Researcher: The target is a DUF5675 domain-containing protein from Prevotellaceae.

Target sequence: MKITIIRAECSKYGQDGVLYINNNPVCDTCEHPERKLPAGEYDLKLALNRKLRRSVPTLSNGSIITMGNGPFLLNNDIIVGKRVLRGVLLQTSEVFNKLIDRLDKAQNAGKTFTLTIK

Starting minibinder: GYTDEEIDKLVDNASDENFKDDVAFIEGLEKPKKNGLPLKKLAKLAKGNKDNVEVSPEKKEKFKKKLKKMVAYSEDPKHPDDDYLDVLEDN

The two are predicted to dock like this:
Amino acid sequence: MKITIIRAECSKYGQDGVLYINNNPVCDTCEHPERKLPAGEYDLKLALNRKLRRSVPTLSNGSIITMGNGPFLLNNDIIVGKRVLRGVLLQTSEVFNKLIDRLDKAQNAGKTFTLTIK
Amino acid sequence: GYTDEEIDKLVDNASDENFKDDVAFIEGLEKPKKNGLPLKKLAKLAKGNKDNVEVSPEKKEKFKKKLKKMVAYSEDPKHPDDDYLDVLEDN
Repeated sequence: MKITIIRAECSKYGQDGVLYINNNPVCDTCEHPERKLPAGEYDLKLALNRKLRRSVPTLSNGSIITMGNGPFLLNNDIIVGKRVLRGVLLQTSEVFNKLIDRLDKAQNAGKTFTLTIK
Repeated sequence: GYTDEEIDKLVDNASDENFKDDVAFIEGLEKPKKNGLPLKKLAKLAKGNKDNVEVSPEKKEKFKKKLKKMVAYSEDPKHPDDDYLDVLEDN
């Protein structure tokens, strides 16, 4: 299963983007404007995160996809939600939970994931 | 951008917990800024504001109006980008 984040505008409010699964847009993303990951390819799996006490999408370098309204507490993690303004995501837990459910079903069916950040 | 109708649906469809998180974040952006790190500002917002957010029809309507003002300002070609915080009024 191919997951892609296509980055859009980077502003003082954050690095905005859109997450795609198999070339279909799924949700909006945001990352810290300075501390974001390098563009490139990462392995991704759902893995238990003990701090969050739940399975979350975990990249090969240890970064995670998680929920949040804005990026300034992030290091190189990625938040998902519905972008109403640059650097501002709303409804983030609902979007995140729906994404996790989709990935969980695919992983249980034996699929592996790659994340490309462009 | 979001239309007024899309903003109405987004707020009305949010769970109470999503609503509290969203309100706490947006209202925290309204505070006058002094020389402080973004992390300190966000930590204050997360701790203080969420616990005090009322979930009521009145609060939802105020929140919708606030979002609509921010979005309209950010999309107006007469204003510089990134000024959507400047349209918020202190309360």

Modeller: Every structure here is computed, and every outcome comes from comparing predictions rather than measurements.

Researcher: What does D22I do in the binder's second helix?

Modeller: It makes a far poorer predicted binder. D22 hydrogen-bonds to target N69 and the backbone of Q91 while resting against L90. With isoleucine, the model cannot place the binder reliably. The likely reason is that a hydrocarbon side chain can supply neither hydrogen bond.

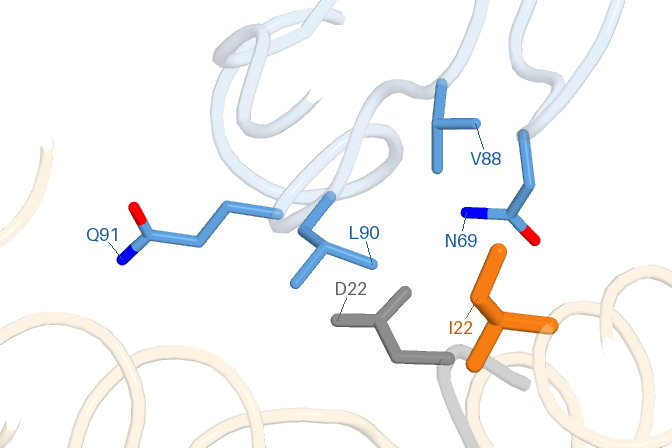
D22I beside target N69, L90 and Q91, with the old side chain gray, the new one orange and target residues blue. Here and below, any dashes link polar atoms that lie close in one sampled model; the discussion ignores those that don't recur across predictions.

Researcher: And D21T, next door?

Modeller: That ranks lower than the starting design. D21 only grazes target N69, whereas threonine sits against target S93 and the binder shifts position. A beta-branched side chain may fit this stretch of helix poorly.

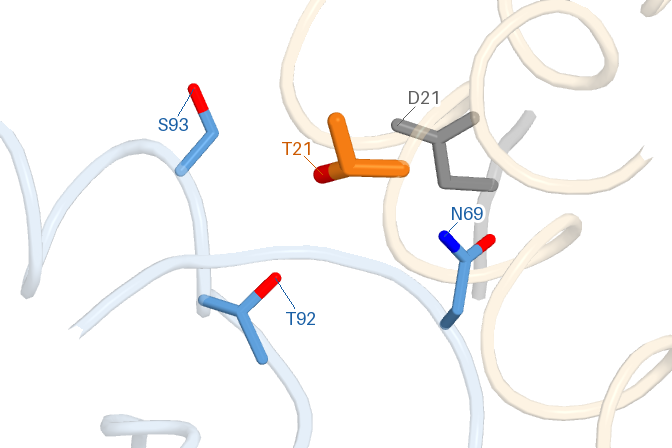
D21T with target N69, T92 and S93.

Researcher: What about F25S/D82Q?

Modeller: A large predicted loss, with no dependable placement of the binder. In the second helix, F25 covers target N69, G70 and V88, a surface serine is probably too small to fill. Loop residue D82 touches target K12, hydrogen-bonds through its backbone to Y13 and forms a salt bridge with R86, which neutral glutamine cannot do. Either swap could be responsible.

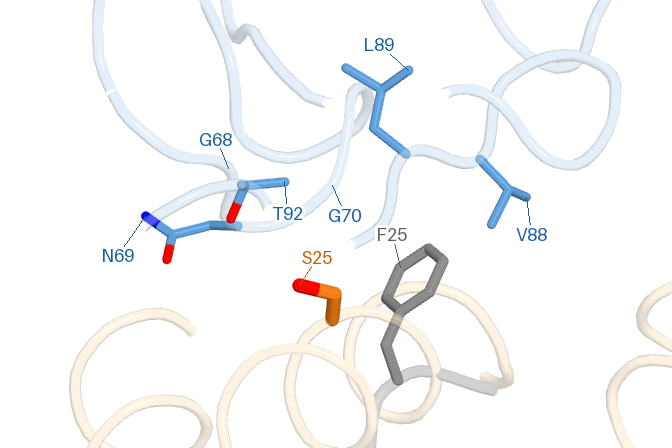
F25S among target residues including N69, G70 and V88.

Researcher: How does L85I fare, in that same binder loop?

Modeller: It is predicted to be tolerated, and the starting design remains the baseline. Leucine leans on target Y13, while isoleucine finds no lasting partner, so that contact seems to contribute little.

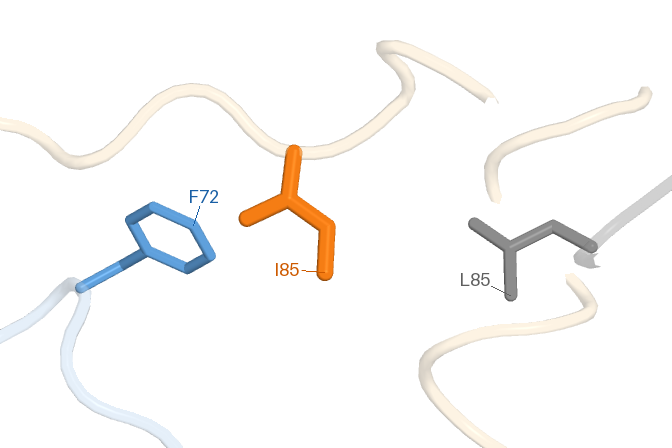
L85I with target F72, the old binder laid onto the new pose.

Researcher: What happens with I26Q/D82A?

Modeller: This variant is far less likely to bind, by the model, and its position on the target is uncertain. I26, in the second helix, only brushes target V88 and L90, though a polar replacement might disturb that greasy patch or the binder's own fold. Alanine at 82 removes the charge that pairs with target R86. The two effects cannot be separated here.

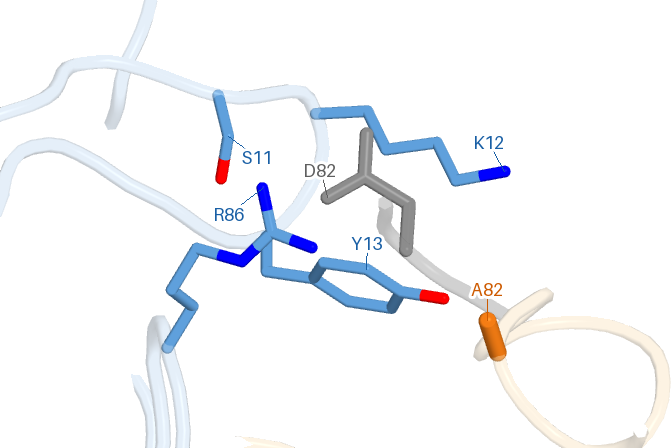
D82A with target K12, Y13 and R86, the variant laid onto the earlier design's pose.

Researcher: And N18D, in the second helix?

Modeller: It ranks higher and becomes the baseline. N18 touches target Q91 and hydrogen-bonds to S93. Aspartate lies against both and bonds to the backbone of S93 and E94. These sit at the start of a target helix, where exposed amide groups suit a negative side chain, which plausibly outweighs repulsion from E94 itself. Elsewhere, binder K40 gains contact with target L73, and binder V71 leaves target L85.

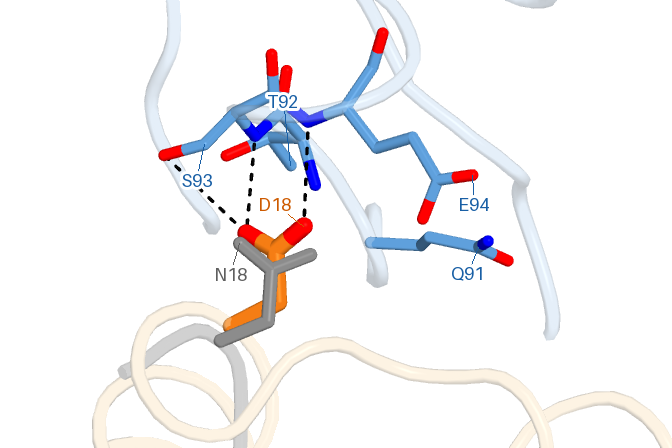
N18D with target Q91, T92, S93 and E94.

Researcher: With D18 in place, what does D21S/F25Y/K40E do?

Modeller: It gives a better predicted binder, and all three swaps carry forward. S21 turns a glancing contact with target N69 into a hydrogen bond. Y25 keeps a ring on target N69 and V88 and also reaches G70. In the third helix, K40 touches target L73 but lies near the positive R35; E40 removes that like-charge pairing and meets F72. Binder V71 also returns to target L85. Each swap could help, but none is isolated.

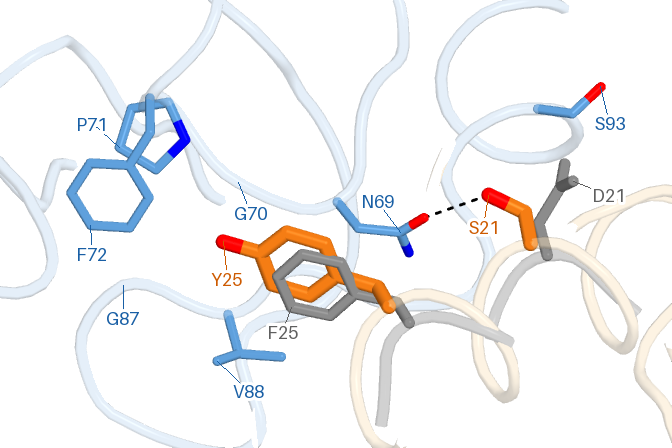
F25Y and D21S with target residues including N69, G70, V88 and S93.

Researcher: What about K33Y/L39P/Y84F on that baseline?

Modeller: The ranking is about level, so the baseline stays. In the second helix, Y33 removes a positive charge near target K12 but makes no stable contact. In the third, P39 keeps leucine's contact with target F72 and loses Y13. In the loop, F84 still sits on target Y13, L85 and V88, without tyrosine's hydrogen bond to the R86 backbone. Binder V71 loses target L85 and binder D82 loses its salt bridge to target R86, with no evident net cost.

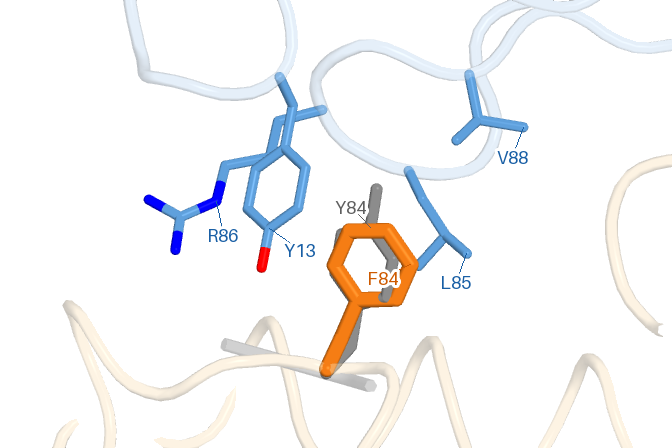
Y84F with target Y13, L85, R86 and V88.

Researcher: And K33Y/Y84F without the proline?

Modeller: Again there is no appreciable predicted change. Y33 finds no steady partner, and F84 keeps the ring contacts while giving up the hydrogen bond. The losses at binder V71 and D82 do not recur, which suggests they are tied to the proline.

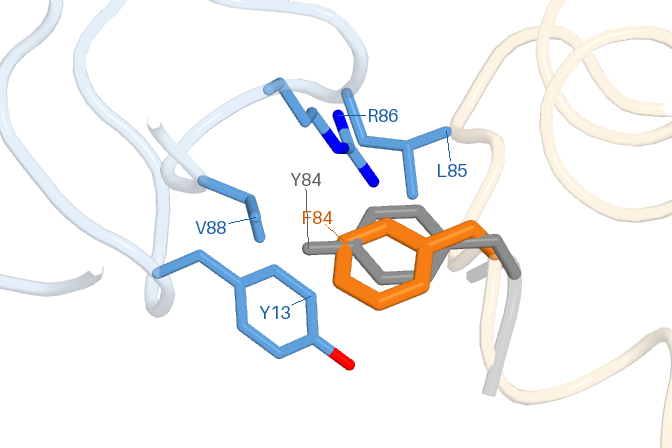
Y84F beside target Y13, L85, R86 and V88.

Researcher: How does S21Q/D82Q/Y84V compare?

Modeller: It ranks alongside the baseline and is not kept. Q21 hydrogen-bonds to target S93 instead of N69. Q82 gives up the salt bridge with target R86, and V84 retains only target L85 among tyrosine's partners. New contacts may compensate: binder D18 adds a hydrogen bond to target S93, and binder A43 meets target F72. Tolerance of D82Q points toward F25S in the earlier loss, although the baseline differs.

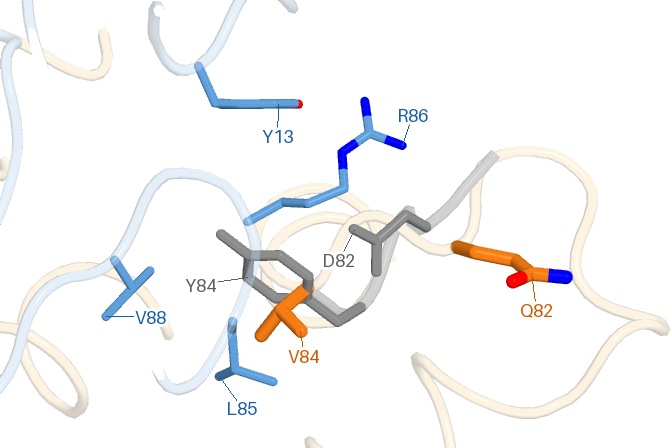
Y84V and D82Q with target Y13, L85, R86 and V88.

Researcher: What does D82K/Y84H/L85I do to the loop?

Modeller: The set is predicted to be tolerated, without a gain. K82 loses the salt bridge and scarcely reaches target R86. H84 keeps tyrosine's contacts with target Y13 and L85 and its bond to the R86 backbone, but not V88. Binder I85 stays on target Y13, joined by binder D83. The loop appears to accommodate even a charge reversal.

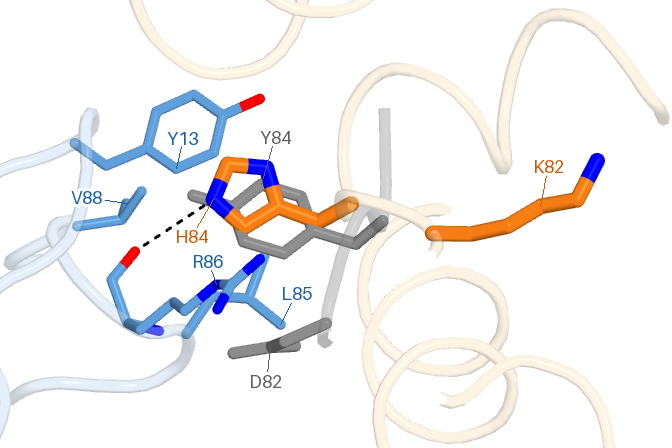
Y84H and D82K with target Y13, L85, R86 and V88.

Researcher: And N13S/D81G?

Modeller: Neither a predicted gain nor a loss, so neither swap is kept. In the first helix, N13 skims target Q91 and E94, while serine hydrogen-bonds to Q91. In the loop, G81 loses the bond from aspartate's backbone to target R86. Binder D82 also loses its salt bridge, and binder Y84 leaves target V88. A benefit in one place might offset a cost in the other.

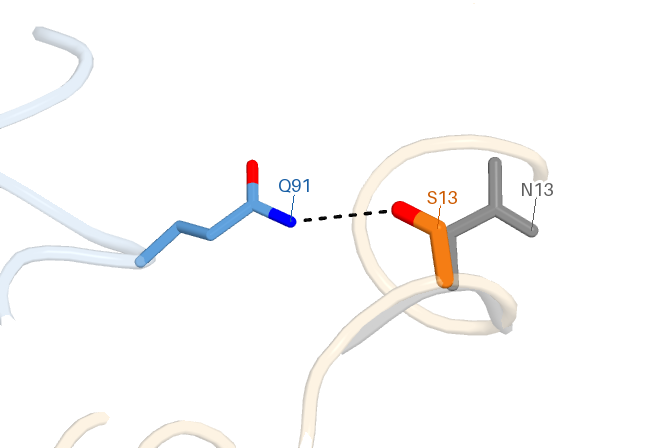
N13S with target Q91.

Researcher: What does Y84F do alone?

Modeller: It is about as likely to bind as the baseline, by the model. The ring still lies against target Y13, L85 and V88, and only the hydrogen bond to the R86 backbone goes. This isolates the tyrosine hydroxyl, which appears dispensable.

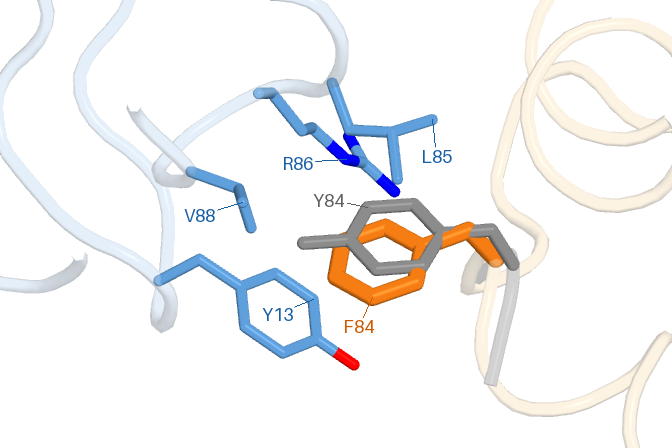
Y84F among target Y13, L85, R86 and V88.

Researcher: What about K33F/D82E/L85K?

Modeller: The ranking hardly moves, and the baseline holds. F33 removes the like charge near target K12 without finding a partner. E82, though still negative, loses the salt bridge to target R86 and just grazes Y13. Binder K85 lets go of target Y13, and binder Y84 of target V88. These loop contacts again seem to bear little load.

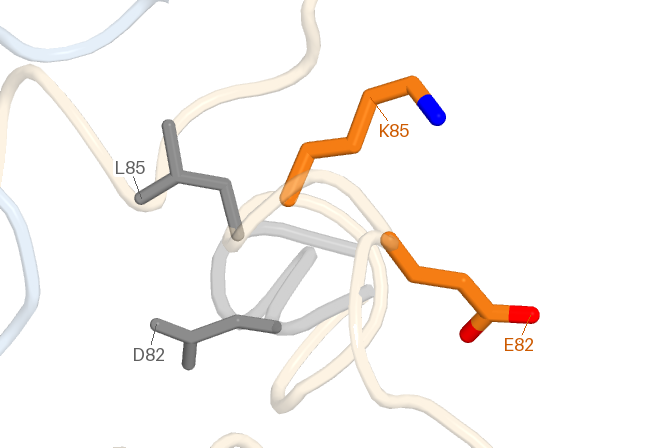
D82E and L85K, with the old binder laid onto the new pose and no target residue close enough to draw.

Researcher: And D18N/Y25F, which restores two starting residues?

Modeller: That is predicted to be severely damaging, so D18 and Y25 stay. In the baseline, D18 bonds to the backbone of target T92, S93 and E94, whereas asparagine engages only E94. F25 keeps tyrosine's partners and adds target G68 and L89, but the binder shifts. Its S21 and D22 lose their hydrogen bonds to target N69, and its L39 leaves target F72. New contacts from binder I26, P32 and K34 to target L90, F72 and R35, respectively, do not make up for this. The earlier gain from N18D suggests its reversal contributes, but the share due to Y25F is unknown.

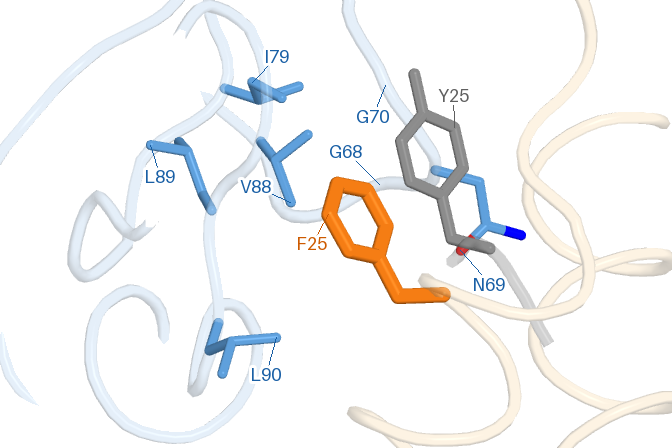
Y25F with target residues including G68, N69, G70, V88 and L89.

Researcher: How does N13S/P32A fare?

Modeller: It is a predicted gain, and both swaps enter the baseline. S13 again replaces a faint contact with a hydrogen bond to target Q91. Position 32, in the second helix, has no stable target contact as either residue, though alanine generally suits a helix better than proline. Binder L39 gains target K12 and binder D81 forms a salt bridge with target R86, while binder D82 and Y84 ease away from target R86 and V88, respectively. N13S brings no gain when paired with D81G, and neither swap appears alone, so the credit is unresolved.

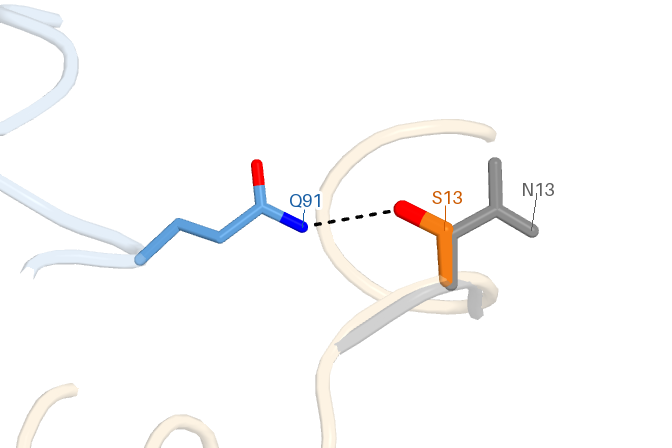
N13S beside target Q91.

Researcher: What does L39P/S74A/Y84F do from there?

Modeller: It ranks about the same and is not adopted. P39 keeps target F72 but loses K12 and Y13. In the fourth helix, position 74 only brushes target L85 as either serine or alanine. F84 retains target Y13, L85 and R86 without the hydrogen bond. Binder D83 gains target Y13, and binder D81 loses its salt bridge, so that bridge also seems optional.

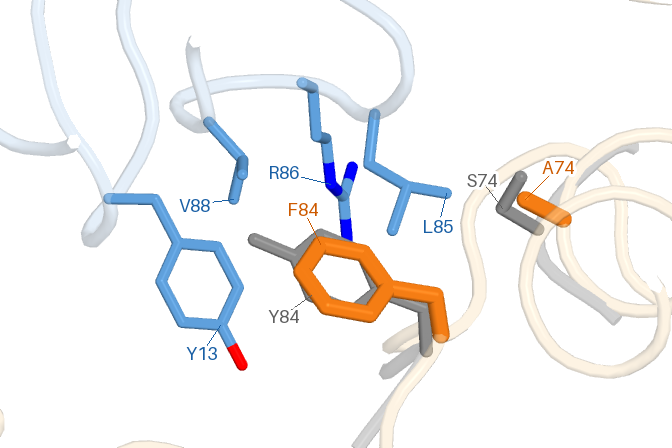
Y84F and S74A with target Y13, L85, R86 and V88.

Researcher: Which design ranks highest overall?

Modeller: The one carrying N13S/N18D/D21S/F25Y/P32A/K40E. It is a far better predicted binder than the start, with a confidently modelled interface.

Final sequence: GYTDEEIDKLVDSASDEDFKSDVAYIEGLEKAKKNGLPLEKLAKLAKGNKDNVEVSPEKKEKFKKKLKKMVAYSEDPKHPDDDYLDVLEDN

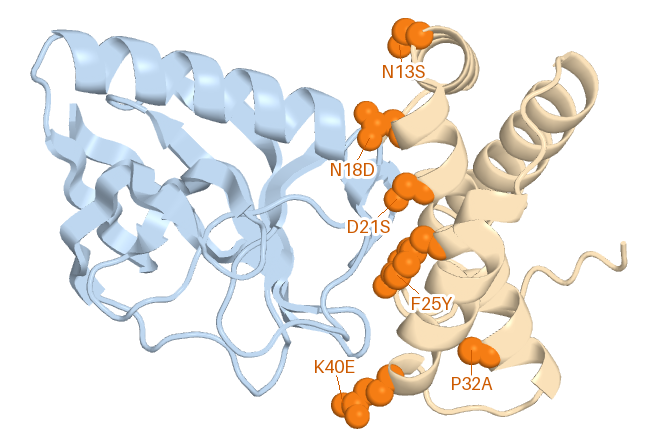
The whole final complex, with the target pale blue, the binder pale orange and side chains that differ from the start as orange spheres.

Researcher: What does this target want from a binder?

Modeller: The predictions favor a closely fitted set of side chains on the binder's second helix. The clearest cases are aspartate at 18, capping the target helix at T92 to E94, and aspartate at 22, linking target N69 to the Q91 backbone. Serine at 21 and an aromatic ring at 25, tyrosine in the best design, meet target N69, with the ring also covering G70 and V88. Their support comes from combined swaps, as does that for binder S13, A32 and E40.

Around them, binder Y2, L10, L67, M70 and V71 cover the hydrophobic target residues V84, L85 and L90, though no variant tests them. Binder loop positions 81, 82, 84 and 85 accept varied side chains on the improved baselines, and pairing a charge with target R86 appears optional there.

The predictions argue against isoleucine at 22, threonine at 21, and undoing D18 and Y25 together. Serine at 25 and glutamine at 26 also warrant caution, since each accompanies a large predicted loss when paired with a swap at 82.